The target is a DUF397 domain-containing protein from Streptomyces.

Target sequence: MSTPGRKDDLYAIDLSAAQWRKSRFSSGGNQCVEITDLPGGGVAIRDSKNPAFPALRYTAEEWDAFRKGVRSGEL

Starting minibinder sequence: SNKMKQKVINLFAEQVVLEGVEPKEAMKLAKKYYRKAEKVVRAELGGEKISDSEFAMRVLRAWVRLGAAAYARANQ

The structures and binding outcomes here are all computed predictions, with no measurements behind them.

The first trial was G67A, in the binder's third helix, and the predicted grip on the target neither tightened nor loosened. Glycine had only grazed target A65, F66, G69 and L75, while alanine rested against F66 and G69. There seemed to be room for a methyl group but little reward for it. The starting design remained the incumbent, the best design so far.

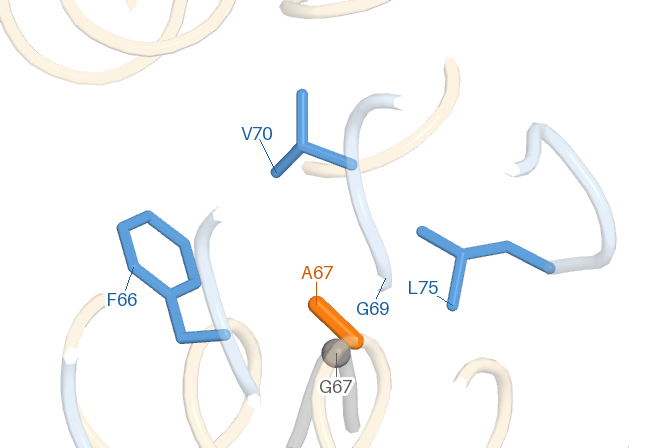
G67A, with the old residue in gray, the new one in orange, and target F66, G69, V70 and L75 in blue. Throughout, dashed lines are the polar contacts of just the one model drawn; the text counts only contacts that most of the models share.

With E19F, in the first helix, the binder's modelled hold was weaker. Glutamate had lain against target R67 and R71, forming a salt bridge with R67. The variant could not be placed reliably, but a bulky, oily ring may be a poor match for this charged patch.

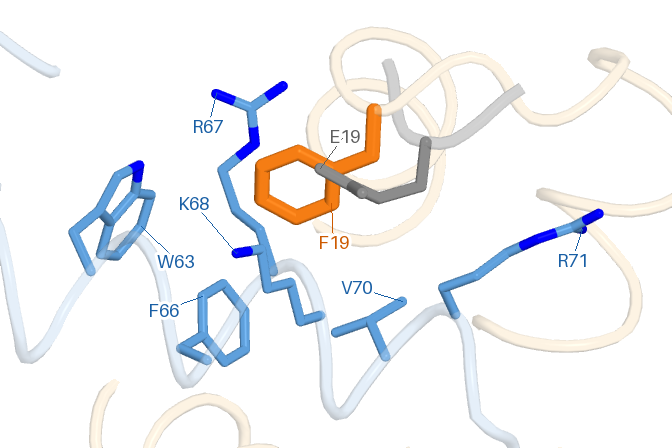
E19F overlaid on the incumbent's pose, near target R67, K68, V70 and R71.

For V64K, in the third helix, predicted binding weakened relative to the incumbent. Valine had nestled among target Y58, W63 and F66. No dependable pose emerged for lysine, whose long, charged side chain probably fits badly among those aromatic rings.

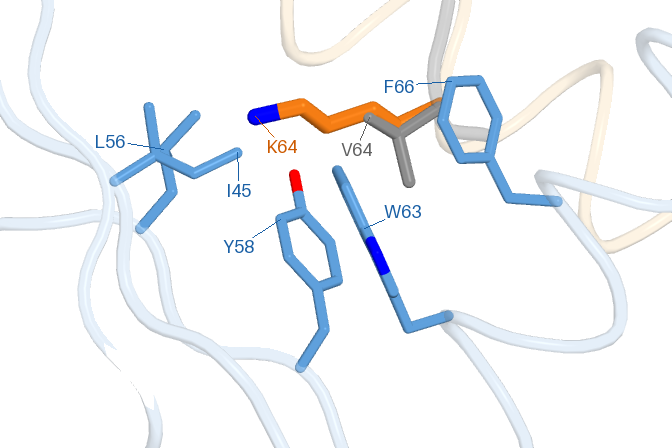
V64K overlaid on the incumbent's pose, among target Y58, W63 and F66.

Between the incumbent and K7Y/R61W, the better predicted binder was the incumbent. In the first helix, binder K7 had hydrogen-bonded to the backbone of target N30 and touched C32, though it sat near the like charge of target K49. In the third, binder R61 had leaned on target L56. The variant's placement was uncertain, and neither swap could be blamed alone.

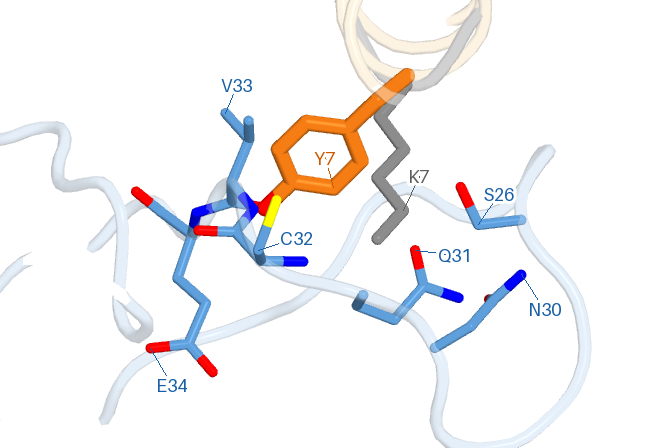
K7Y overlaid on the incumbent's pose, near target N30, Q31, C32 and V33.

The V64Q variant's predicted grip loosened. Its pose was unresolved, but glutamine is neutral, so charge could not be the only difficulty beside target Y58, W63 and F66. That cluster appeared to prefer something compact and nonpolar.

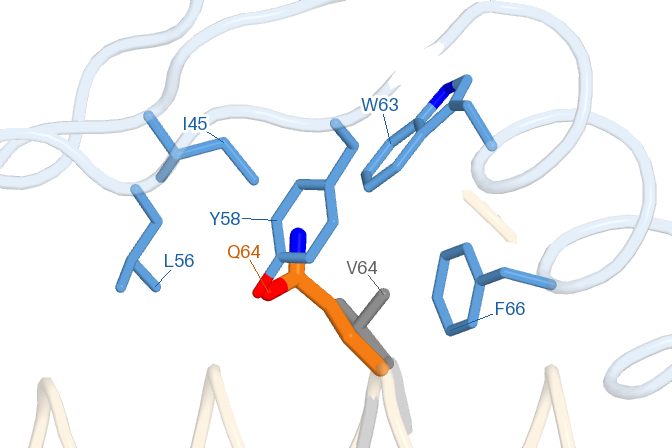
V64Q overlaid on the incumbent's pose, with target I45, L56, Y58, W63 and F66.

In E14W/L66S, the binder's computed hold was weaker. Binder E14, in the first helix, had rested on target loop residues S23 and F25, while binder L66, in the third, only brushed target L75. Tryptophan might crowd the loop, or serine might destabilize its helix, but there was no trustworthy pose to check, and the effects could not be separated.

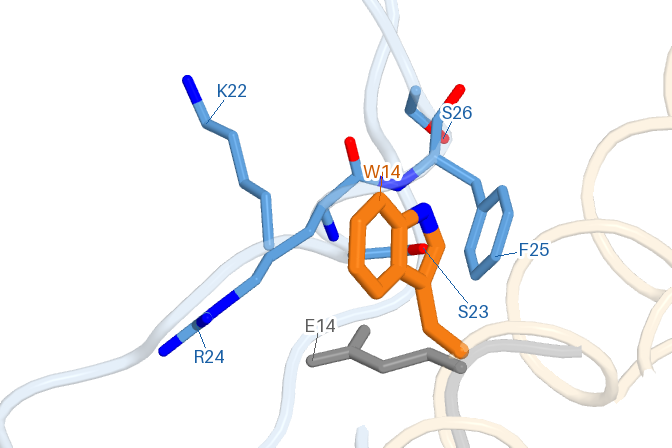
E14W overlaid on the incumbent's pose, beside target S23, R24 and F25.

For L18D, in the first helix, predicted binding improved relative to the incumbent. Leucine had lain against target R67, whereas aspartate formed a salt bridge with target R24. Binder E14 also gained a bridge to R24, and binder Y33 settled against target V70. Cupping the arginine between acidic side chains plausibly secured the target's loop. L18D was carried forward.

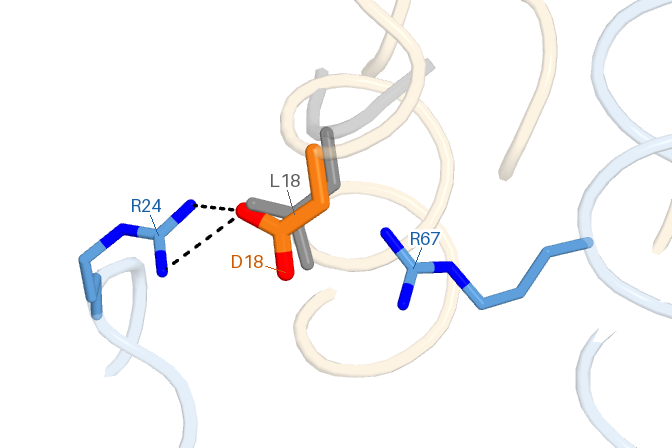
L18D with target R24 and R67.

Of the new incumbent and its L66M variant, the better predicted binder was the variant. Methionine, like leucine, only skimmed target L75, and binder S53 lost its hydrogen bond to target N50. These contacts do not explain the gain. L66M joined L18D in the incumbent.

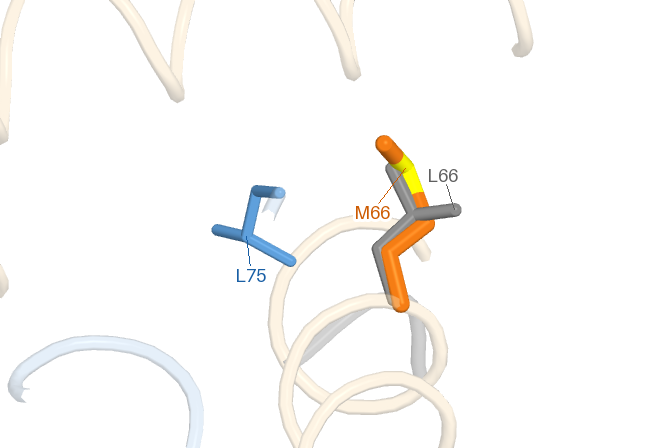
L66M beside target L75.

With V64I, the modelled grip loosened. Isoleucine met target Y58, W63 and F66 just as valine had, but contacts shifted elsewhere. Binder M4 and K7 lost touch with target V33, and binder L11 with target I45, although hydrogen bonds formed from binder K7 to the target Q31 backbone and from binder S53 to target N50. Lysine, glutamine and isoleucine are all larger than valine, which suggests a site with little room to spare.

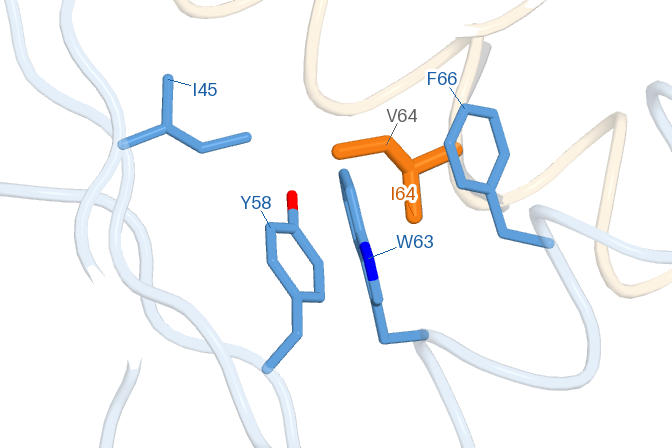
V64I among target I45, Y58, W63 and F66.

In the K7D variant, the binder's predicted hold was essentially unchanged. The incumbent's lysine rested on target V33. Aspartate kept that contact, added target Q31 and hydrogen-bonded to the backbone of target C32. A positive charge seemed unnecessary here, but the swap was not kept.

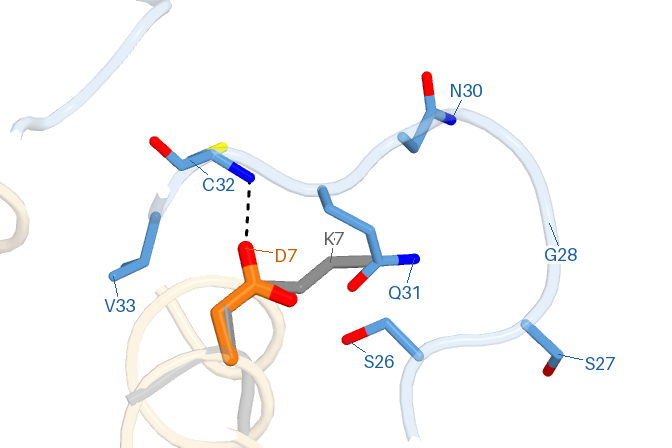
K7D near target Q31, C32 and V33.

For K7Y/E19Q, computed binding was about level with the incumbent. Tyrosine spread beyond target V33 to S26, Q31 and C32, hydrogen-bonding to the Q31 backbone. Glutamine stayed against target R67 and R71 but traded the R67 salt bridge for a hydrogen bond to that residue's backbone. Binder Q15 also lost contact with target F66. The swaps may have been individually neutral or may have offset each other, and neither was retained.

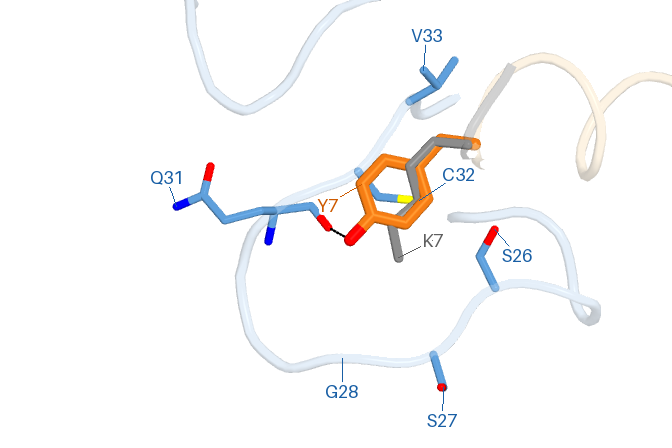
K7Y with target S26, Q31, C32 and V33.

Between the incumbent and V16R/E19D, both swaps in the first helix, the prediction favored the incumbent. Arginine kept valine's contact with target V70 and added a hydrogen bond to the target L75 backbone. Aspartate formed salt bridges with target R67 and R71, where glutamate had bridged only to R67. However, binder Q15 lost its hydrogen bond and packing with target W63, and binder Y33 came off target V70. Those losses may have outweighed the new polar contacts.

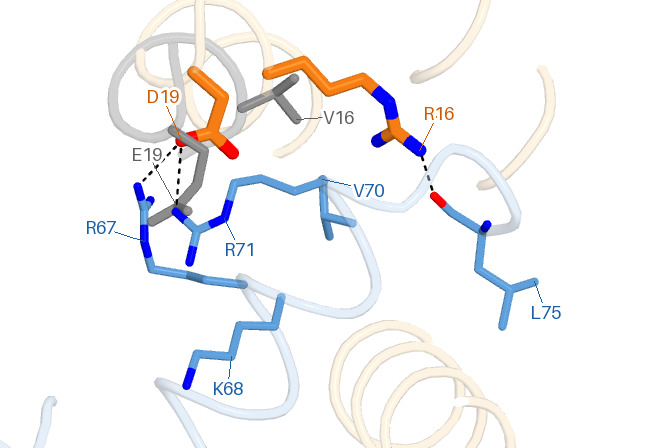
V16R/E19D with target R67, V70, R71 and L75.

The K7I variant's predicted grip loosened. Isoleucine kept lysine's contact with target V33 and added Q31. Meanwhile, binder M4 exchanged target V33 and D47 for C32, and binder L11 lost target I45. Since aspartate had been tolerated here, disturbed packing nearby is a likelier cause than the missing positive charge.

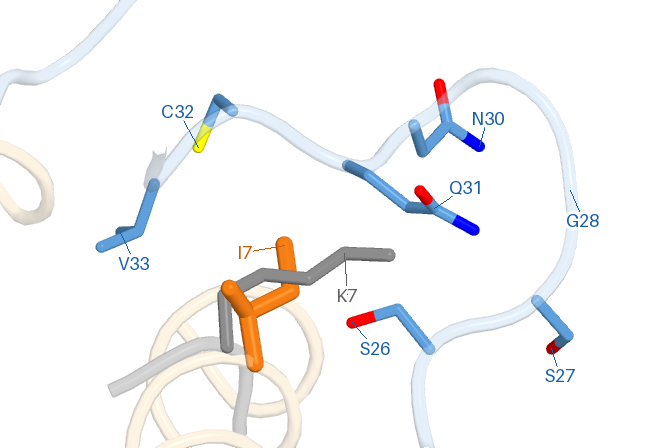
K7I near target N30, Q31, C32 and V33.

In M57Q/A70Y, both in the third helix, the binder's modelled hold was far weaker. Binder M57 had stretched across target I45, R46, D47 and L56, and binder A70 had touched target E74. The variant had no reliable pose. Glutamine may be too polar for methionine's site, or tyrosine too large for alanine's, and this trial could not tell which.

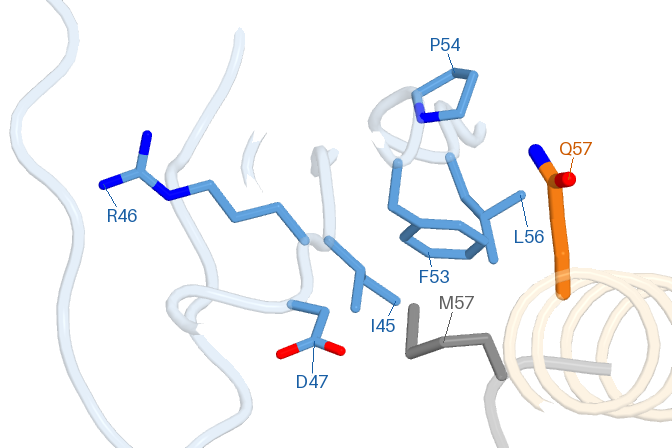
M57Q with target I45, R46, D47 and L56.

For E14Y, predicted binding fell sharply relative to the incumbent. By then, glutamate lay along target S23, R24 and F25, with both a salt bridge to R24 and a hydrogen bond to its backbone. The tyrosine variant could not be positioned with any certainty. As the earlier tryptophan pairing had hinted, a large aromatic side chain seems a poor substitute for an acid against this loop.

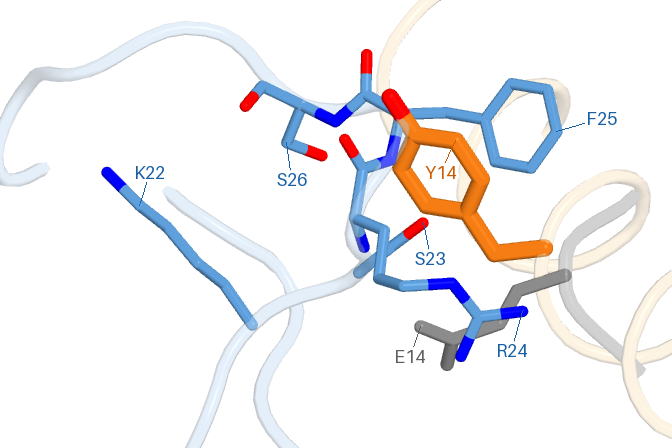
E14Y overlaid on the incumbent's pose, beside target S23, R24 and F25.

Of the incumbent and F12V/W63I, the better predicted binder was the variant, by a wide margin. Binder position 12, in the first helix, still touched target F66 as valine. Binder position 63, in the third, kept target F66 as isoleucine but gave up V70. Elsewhere, binder K7 and K32 gained hydrogen bonds to the backbones of target S27 and G73, respectively, and binder L29 reached target R71.

Trimming the bulky rings around target F66 may have let the helices seat better, though neither swap was tested alone. Both were carried forward.

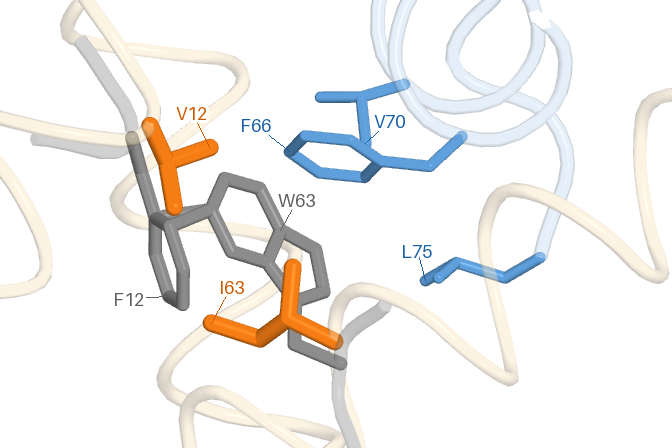
F12V/W63I with target F66, V70 and L75.

With K32M/Y71N, the computed grip neither tightened nor loosened. In the second helix, methionine kept lysine's contact with target L75 and replaced its hydrogen bond to the target G73 backbone with simple packing. In the third, asparagine kept tyrosine's contact with target A65 but lost K68. Neither lost interaction appeared decisive, and the incumbent stayed.

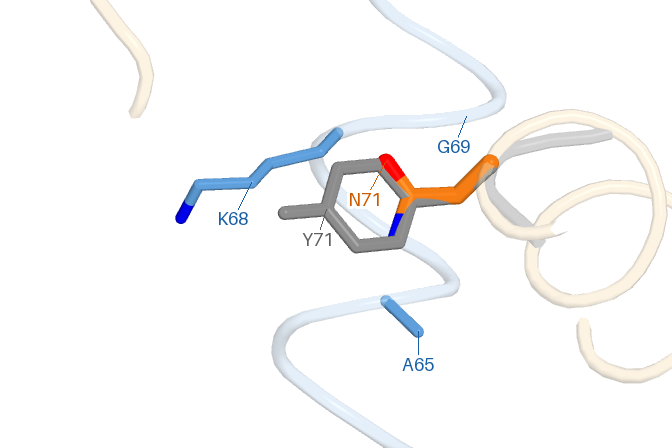
Y71N beside target A65, K68 and G69.

In the L11F variant, the binder's predicted hold was about the same. From the first helix, leucine had touched target I35 and I45, and phenylalanine also reached target V33 and W63. Binder K7, however, lost its contacts with target S27 and V33 while picking up Q31. The larger ring seemed to redistribute contacts without a net benefit, and it was not kept.

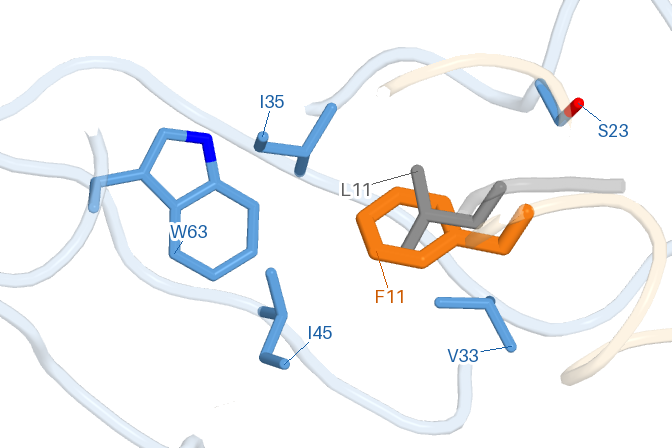
L11F among target V33, I35, I45 and W63.

For E19A, predicted binding was roughly unchanged relative to the incumbent. Glutamate's packing against target R67 and R71 and its salt bridge to R67 disappeared, and alanine hydrogen-bonded to R71 through its own backbone. The swap also removed a negative charge close to target D64, which may have offset the losses. The salt bridge looked dispensable in this setting, and the incumbent stood.

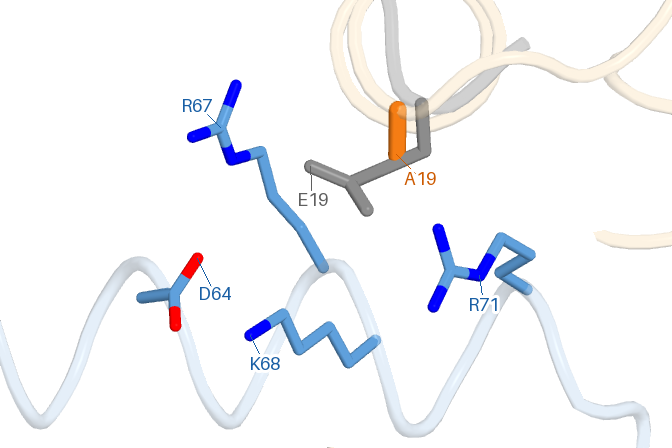
E19A near target D64, R67, K68 and R71.

The best design overall carried F12V/L18D/W63I/L66M. It was predicted to bind far better than the starting design, and its interface was modelled with confidence.

Final sequence: SNKMKQKVINLVAEQVVDEGVEPKEAMKLAKKYYRKAEKVVRAELGGEKISDSEFAMRVLRAIVRMGAAAYARANQ

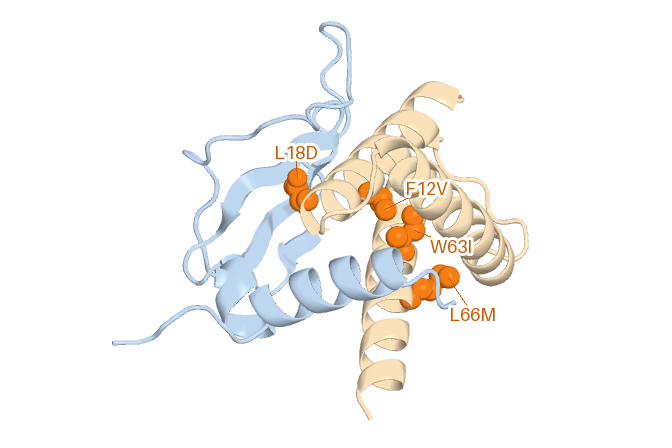
The whole final complex, with the target in pale blue, the binder in pale orange and the F12V/L18D/W63I/L66M side chains as orange spheres.

For this target, the predictions favor a hydrophobic center built from modestly sized side chains. Binder V64 sits against target Y58, W63 and F66, and every replacement tried there fared worse, even isoleucine. Binder V12 and I63 also meet target F66 and, as a pair, did much better than large aromatics. On the target's strands, binder position 11 accepted leucine or phenylalanine, while binder M57 and L60 cover target I45 and L56. Keeping those last two nonpolar is a cautious inference, since M57 was changed only in a pair and L60 never was.

At the target's S23 to F25 loop, the predictions favor acids at binder positions 14 and 18, both paired with target R24. They also prefer methionine to leucine at binder position 66, for no evident structural reason. Binder positions 7, 19, 32, 67 and 71 allowed some variation, although isoleucine at 7 and phenylalanine at 19 weakened predicted binding. The main things to avoid are an aromatic ring at binder position 14, anything larger than valine at 64, and bulky rings at both 12 and 63.